# Designing a minibinder against a Mycobacterium avium DUF6745 protein

The target is a DUF6745 domain-containing protein from Mycobacterium avium, possibly just one domain of it.

Target sequence: MVCDTPAVLHVEAAAGQHRMHCETGPSVAWSDGWGLYTWHGTSVPRDLIETGWDVERIMAERNAEVRRCAIEKMGWDQFVLAAGLKLIDEADDPGNPGQILRLYDVPRKVLDWPVRVLVAHNATRERDGSRHTFGLTVPTDCRTAVSAAAWCFDLSEKEYRQLERAT

The binder is a 72-residue, three-helix design that starts as: DEELLFLLKEIIKEAAENNDYSAFFYFFDLFSMRYMAMKENGIKLSKKAKSAYKYARKLSRDVLIKMQKENQ

In silico complex, binder last:
Amino acid sequence: MVCDTPAVLHVEAAAGQHRMHCETGPSVAWSDGWGLYTWHGTSVPRDLIETGWDVERIMAERNAEVRRCAIEKMGWDQFVLAAGLKLIDEADDPGNPGQILRLYDVPRKVLDWPVRVLVAHNATRERDGSRHTFGLTVPTDCRTAVSAAAWCFDLSEKEYRQLERAT
Amino acid sequence: DEELLFLLKEIIKEAAENNDYSAFFYFFDLFSMRYMAMKENGIKLSKKAKSAYKYARKLSRDVLIKMQKENQ
Repeated sequence: MVCDTPAVLHVEAAAGQHRMHCETGPSVAWSDGWGLYTWHGTSVPRDLIETGWDVERIMAERNAEVRRCAIEKMGWDQFVLAAGLKLIDEADDPGNPGQILRLYDVPRKVLDWPVRVLVAHNATRERDGSRHTFGLTVPTDCRTAVSAAAWCFDLSEKEYRQLERAT
Repeated sequence: DEELLFLLKEIIKEAAENNDYSAFFYFFDLFSMRYMAMKENGIKLSKKAKSAYKYARKLSRDVLIKMQKENQ
């Protein structure tokens, strides 16, 4: 059987490698409507890419790699709220003044190991003027939001707090 | 496996060099989550992988400091 040239091809490239990836549709598609759906090189179900999954569907997924892709697509900020994860601490973000850091506990069953997630804002505005919120995974021995932020960036808490006054 | 970690390290490095802070933090978290998940699941990580993780964390500090200076 001879396959036609794809009508759609989306790749990400770095360090001399190319990997199929598309967040909104097929990463490879042909004119007859057949397509492949990938998230950073991982083959995933079509509906994950095209509609996304709710928490119930994410937690029903038995393949841990696909489950992680689904959480990444939803975003940690939305996942922690929708899944009702326990808020451990909340504080002003010294690294991004005017923004809030929130530290959540993540049960083992979510990622197959116990972690916490720090939800923090991107300090730099995007092209549309918004500030993106993102999650950073941290060890469970991070007990405060600011200590988790400091740990993420290999700083002492004192050093992290000094960034608010960087001149 | 570790091949993905090394690729992500290079993506993170390029994002930092280009001052693409949005991409940097996205891929930094992806790298961190995968590294820690491998470690927690009992996968023995090579010296090269552990070094890559330390590099990425140190680089994130440099990126954060640079972002703060640009926001003043």

The target's site includes a strand running from Phe134 to Val138, a hydrophobic patch around Trp151, Phe153 and Leu163, and a charged helix bearing Glu65, Arg68 and Glu72. All structures and outcomes here are computed, not measured. Each variant is built on the best design so far, called the reference, and its swaps are kept only if it improves on that design.

## Helix 3 and the middle of helix 2

With methionine in place of the binder's Gln68, the target is predicted to be engaged better than by the starting design. Glutamine lies against target Gly95 and hydrogen-bonds to its backbone, whereas methionine finds no lasting partner. The benefit may be indirect, since binder Tyr26 and Asp29 gain packing against target Trp39 and Thr137, respectively. Met68 is kept.

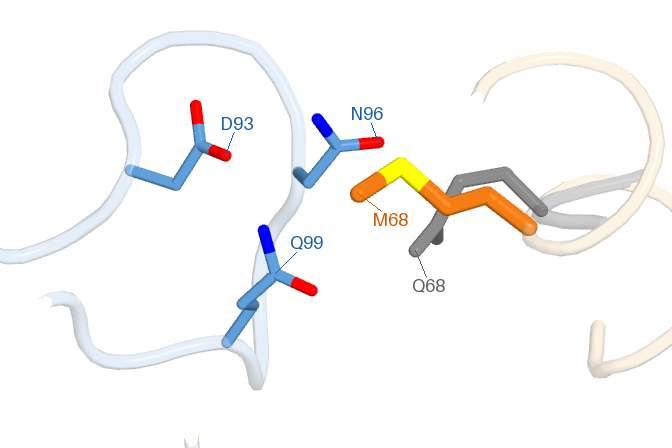
Methionine (orange) in place of binder Gln68 (gray), with target Asp93, Asn96 and Gln99 in blue and the old binder overlaid on the new pose. These views use one predicted model apiece and draw its polar contacts as dashes; a bond that most other predictions lack is treated as absent in the text.

Carrying glutamate in place of Asp29 and proline in place of Arg61, the binder is predicted to bind far worse than the reference, and it cannot be placed reliably. Asp29 forms a salt bridge with target Arg68 and hydrogen-bonds to Thr137, a geometry that a longer acid may miss. Arg61 rests on target Phe153 and Leu155, and proline would remove that reach while straining helix 3. Either swap could be responsible.

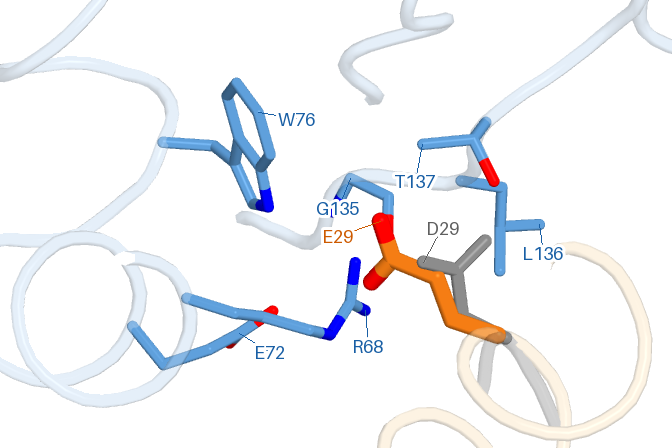
Glutamate in place of binder Asp29, overlaid on the earlier pose near target Arg68, Leu136 and Thr137.

With lysine in place of Tyr26 and tyrosine in place of Arg57, the modelled binder appears to bind far less tightly. No dependable pose emerges, so only the old contacts offer clues. Lysine lacks the ring that Tyr26 sets against target Trp39, His40 and Glu72. Arg57 lies along target Trp151 and Asp154, where tyrosine would offer the acid no positive charge.

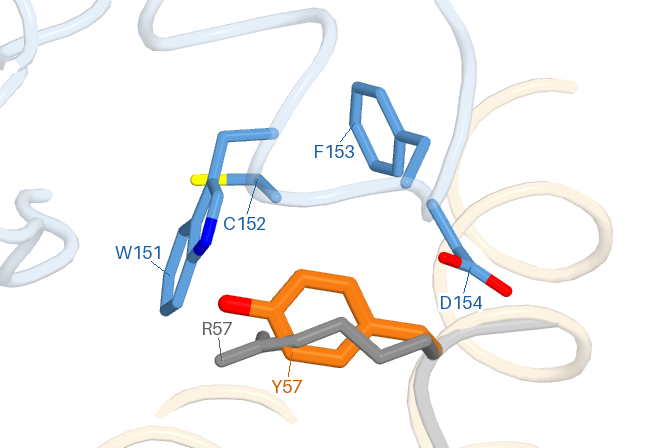
Tyrosine in place of binder Arg57, overlaid on the earlier pose near target Trp151 and Asp154.

After histidine goes in place of binder Tyr26 and glutamate in place of Arg61, the predicted affinity is far lower. The docking is again uncertain. Histidine offers target Trp39 a smaller, more polar ring, and glutamate may be repelled by target Asp154, but the effects cannot be separated.

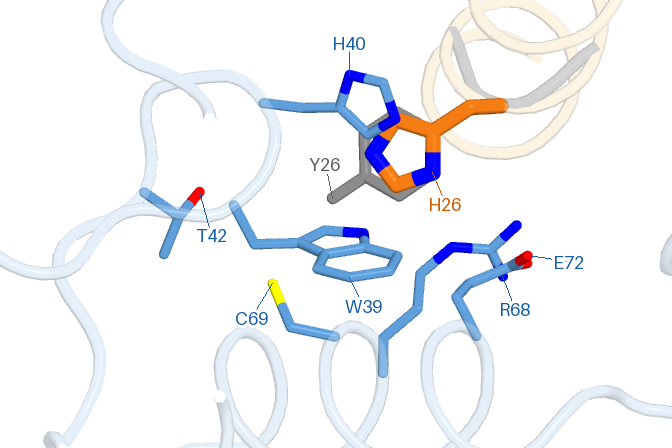
Histidine in place of binder Tyr26, overlaid on the earlier pose near target Trp39, His40 and Glu72.

The next change is glycine in place of binder Arg57, and the predicted hold is far looser. This swap alone leaves the binder without a credible pose. Glycine removes the side chain that meets target Trp151 and Asp154 and also favors helix formation poorly, so both packing and fold may suffer.

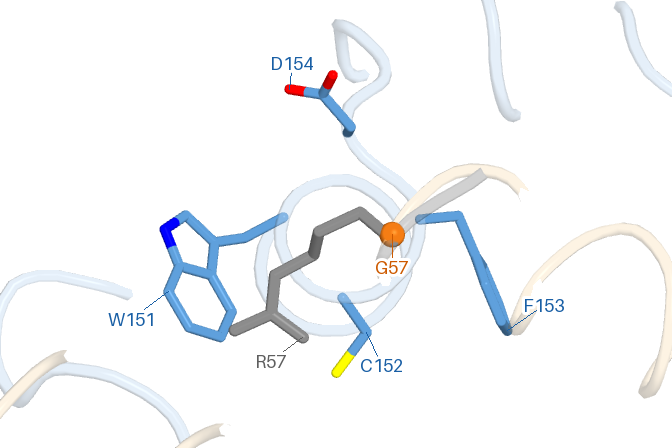
Glycine in place of binder Arg57, overlaid on the earlier pose beside target Trp151 through Asp154.

## Facing the target's charged helix

If the binder takes tryptophan in place of Met33 and arginine in place of Lys69, its engagement is expected to be impaired. Met33 touches target Arg68, while tryptophan also reaches Ala64, Glu65, Leu111 and Trp113. However, binder Tyr26 loses its packing with target Trp39, and binder Asp29 with target Thr137, so the bulky ring may displace its neighbors. Binder position 69 makes no stable contact either way, though it could still contribute.

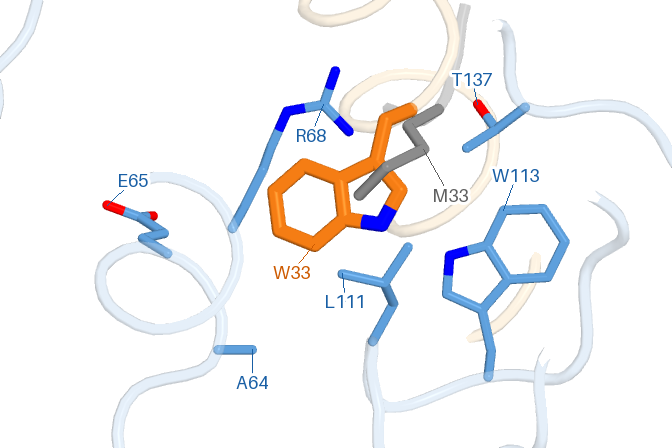
Tryptophan in place of binder Met33, among target Glu65, Arg68, Leu111 and Trp113.

With isoleucine in place of binder Arg34, the target is engaged far worse in the prediction, and the pose becomes unreliable. Arginine forms a salt bridge with target Glu65. A short, branched hydrocarbon cannot replace that pairing, which plausibly explains the drop.

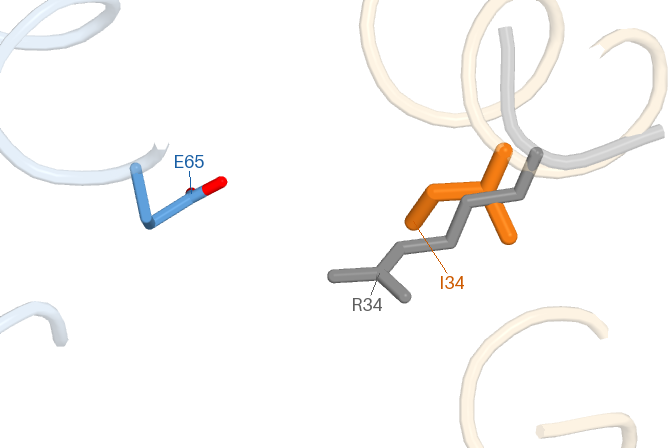
Isoleucine in place of binder Arg34, with target Glu65.

## The binder's C-terminal end

Carrying phenylalanine in place of Ile65, the binder is predicted to bind better than the reference. Both side chains sit against target Leu163, but the broad ring may cover it more fully. Binder Tyr26 also gains a hydrogen bond to target Glu72, although some packing against target Trp39 and Thr137 is lost. Phe65 is carried forward.

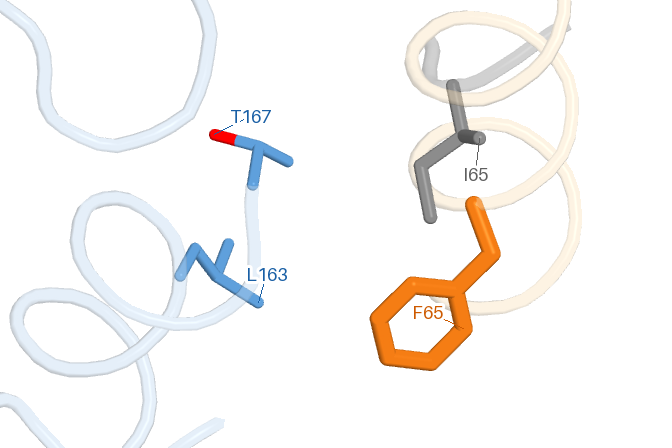
Phenylalanine in place of binder Ile65, near target Leu163 and Thr167.

With leucine in place of Phe65, the modelled binder appears to bind less tightly. Leucine only grazes target Leu163, and binder Tyr26 lets go of target His40 and Glu72. New contacts from the binder's N-terminal end to target Glu12 and Arg19 do not compensate. Since phenylalanine beats both isoleucine and leucine, size or shape probably matters beyond hydrophobicity.

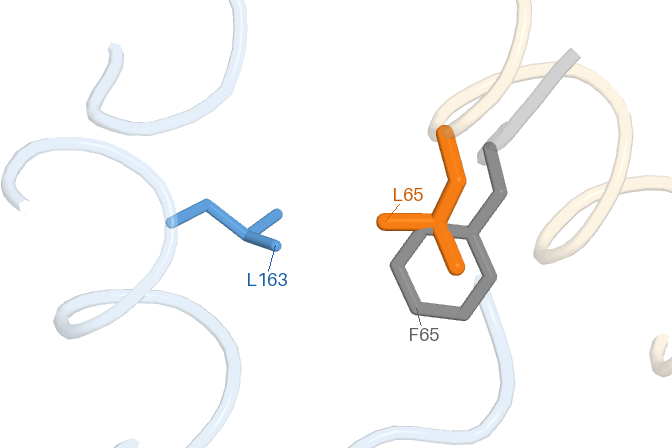
Leucine in place of binder Phe65, beside target Leu163.

After aspartate goes in place of binder Glu70 and leucine in place of Gln72, the computed affinity is far lower, with no trustworthy pose. In the reference, Glu70 has no consistent partner and Gln72 merely brushes target Thr167. The contacts do not explain so large a loss.

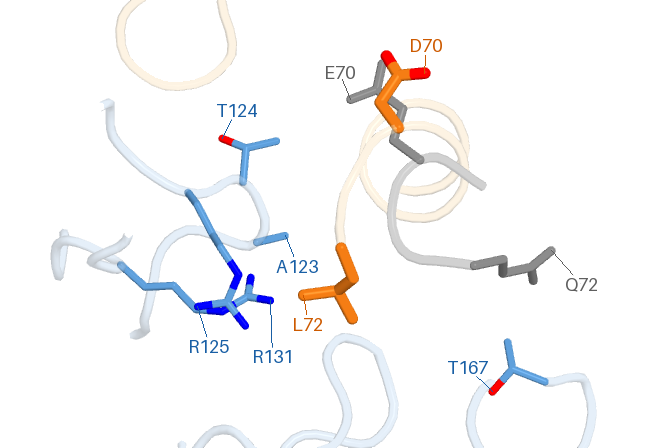
Aspartate in place of binder Glu70 and leucine in place of Gln72, overlaid on the earlier pose near target Thr124, Arg131 and Thr167.

## Helix 2 along the target's strands

Here the change is glycine in place of binder Tyr21 plus asparagine in place of Asp29, and the predicted hold is looser. Asparagine gives up the salt bridge to target Arg68, keeps the hydrogen bonds to Thr137 and adds one to the Gly135 backbone. Binder Tyr26 parts from target Glu72, and binder Arg34 loses its bridge to target Glu65. Neither residue at binder position 21 holds onto the target, but glycine may destabilize helix 2.

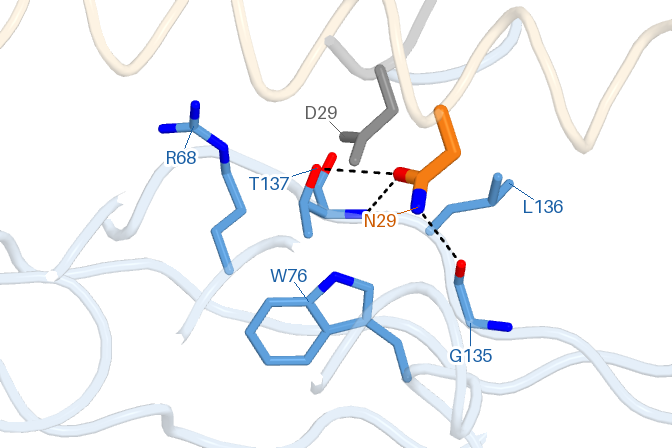
Asparagine in place of binder Asp29, near target Arg68, Gly135 and Thr137.

If the binder takes glutamate in place of Ser22 and proline in place of Arg34, its engagement is expected to be severely impaired. Serine's hydrogen bond to target Asn122 gives way to a negative charge close to target Glu126. Proline removes the salt bridge to target Glu65 and may kink the helix. Both swaps look unfavorable.

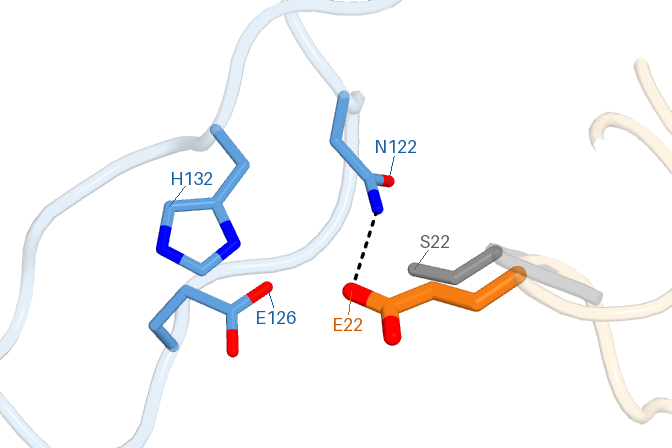
Glutamate in place of binder Ser22, near target Asn122, Glu126 and His132.

With histidine in place of binder Phe27 and asparagine in place of Asp29, the target is predicted to be engaged better. Phe27 only skims target His40, and histidine makes no persistent contact. Asn29 again bonds to target Gly135 and Thr137, plausibly because an amide can both donate and accept hydrogen bonds along a strand's backbone. The binder's N-terminal end also gains contacts with target Glu12, Gln17 and Arg19. Both swaps are kept, but because Asn29 appears in a worse variant too, its companion swap evidently matters.

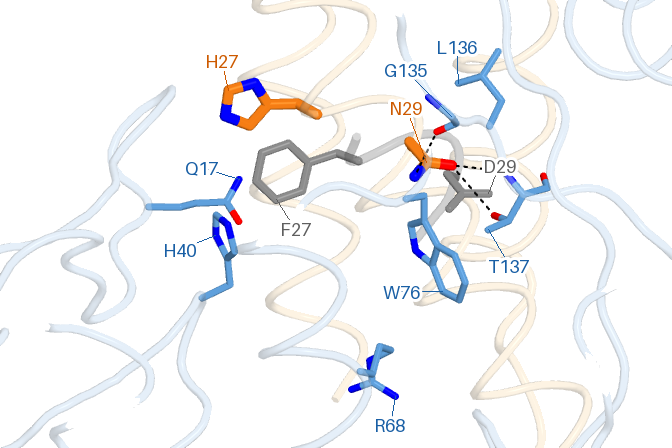
Histidine in place of binder Phe27 and asparagine in place of Asp29, with target His40, Gly135 and Thr137.

Carrying phenylalanine in place of Tyr26 and lysine in place of Leu30, the binder is predicted to bind much like the reference. Phenylalanine trades a hydrogen bond to target Glu23 for packing against His40 and Glu72. Lysine exchanges leucine's packing on that same target pair for a salt bridge to Glu72. The gains and losses may cancel, and neither swap is kept.

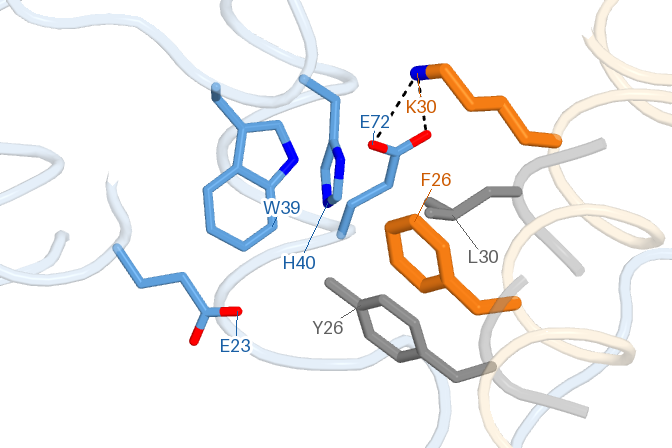
Phenylalanine in place of binder Tyr26 and lysine in place of Leu30, near target Glu23, His40 and Glu72.

With phenylalanine in place of Ser32 and glutamine in place of Ser60, the modelled binder appears to bind more tightly. Ser32 scarcely reaches target Thr137, whereas the ring lies against Thr137, Val138 and Trp151. Gln60 packs against target Cys152 instead of hydrogen-bonding to its backbone. Filling a largely nonpolar gap is an attractive explanation, although neither swap is tested alone. Both join the reference.

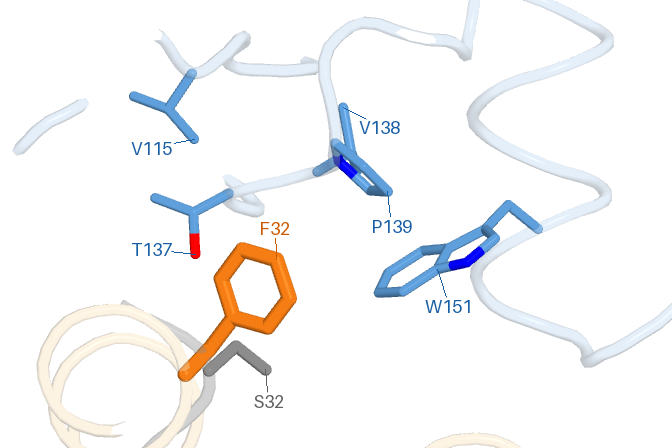
Phenylalanine in place of binder Ser32, among target Thr137, Val138, Pro139 and Trp151.

## Helix 1 and the surface around target Trp39

After tryptophan goes in place of binder Asn18 and phenylalanine in place of Tyr26, the predicted affinity is higher. Trp18 reaches target Ala13, where asparagine had no stable contact. Tyr26 touched target Trp39 and hydrogen-bonded to His40; Phe26 nestles among target Trp39, His40, Arg68, Cys69 and Glu72, with its backbone bonded to Arg68. The whole pose shifts, and binder Leu7 leaves the target's Glu12 to Ala14 loop. Losing the hydroxyl may let the ring settle closer, but Phe26 brought no net gain alongside Lys30, so context probably matters. Both swaps are kept.

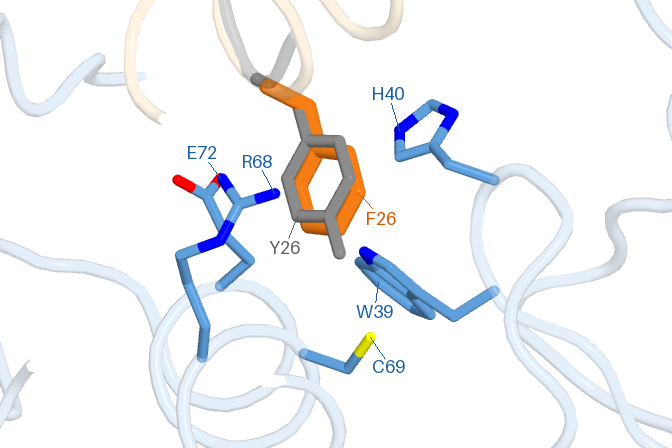
Phenylalanine in place of binder Tyr26, with the old binder overlaid on the new pose, among target Trp39, His40, Arg68, Cys69 and Glu72.

The change to methionine in place of binder Ala15 gives a looser predicted hold. Neither residue makes a lasting target contact. Binder Glu10 and Lys13 gain contacts, while binder Ile11 loses target Arg19 and binder Gln60 loses target Cys152. The larger side chain may alter how helix 1 sits, though the contacts give no direct cause.

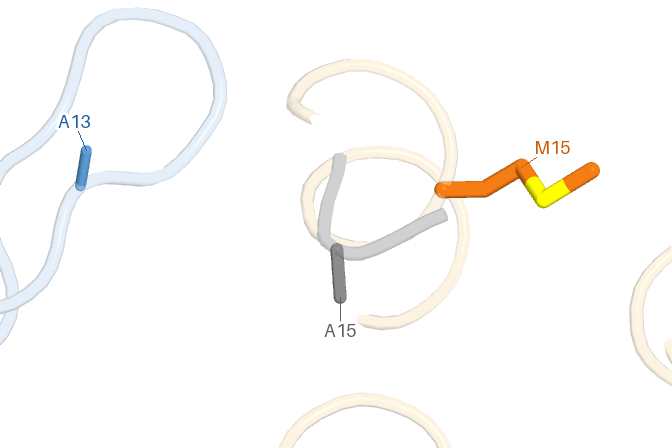
Methionine in place of binder Ala15, near target Ala13.

## What this target wants from a binder

The best design carries Trp18, Phe26, His27, Asn29, Phe32, Gln60, Phe65 and Met68. It is predicted to bind far better than the start, with a confidently modelled interface.

Its sequence: DEELLFLLKEIIKEAAEWNDYSAFFFHFNLFFMRYMAMKENGIKLSKKAKSAYKYARKLQRDVLFKMMKENQ

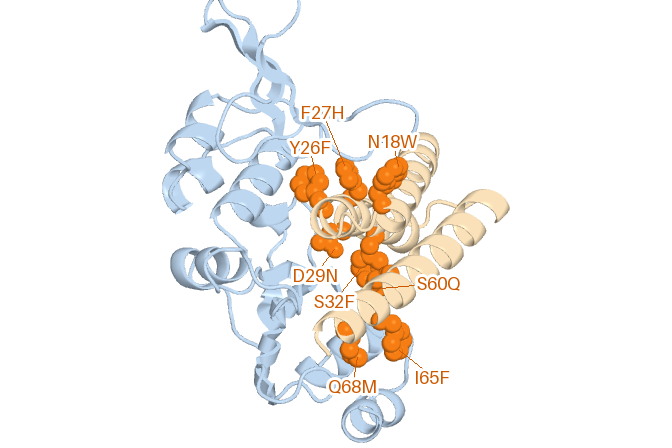
The final complex, with the target pale blue, the binder pale orange and side chains that differ from the start as orange spheres.

On helix 2, the predictions favor aromatic rings flanking a short hydrogen-bonding residue. Binder Phe26 sits between target Trp39 and the charged helix, binder Asn29 bonds to target Gly135 and Thr137, and binder Phe32 covers target Val138, Pro139 and Trp151. Each arrived with another swap, so their individual shares are uncertain.

On helix 3, they favor arginine at 57 and 61, both ending up in salt bridges with target Asp154, followed by hydrophobic side chains. Binder Leu64, Phe65 and Met68 all meet target Phe153 in the final pose, and the latter two also reach Leu163. Single swaps directly support Arg57, Phe65 and Met68. Helix 1 adds contacts with the loop around target Ala13 through binder Glu14 and Trp18.

The predictions disfavor variants that put proline or glycine in the helices, an acid at binder position 22 or 61, lysine or histidine at 26, or extra bulk at 15 or 33, though most of this evidence comes from paired swaps. They also favor keeping binder Arg34, even though its salt bridge is absent from the final pose, and treating the C-terminal tip with care despite its sparse contacts.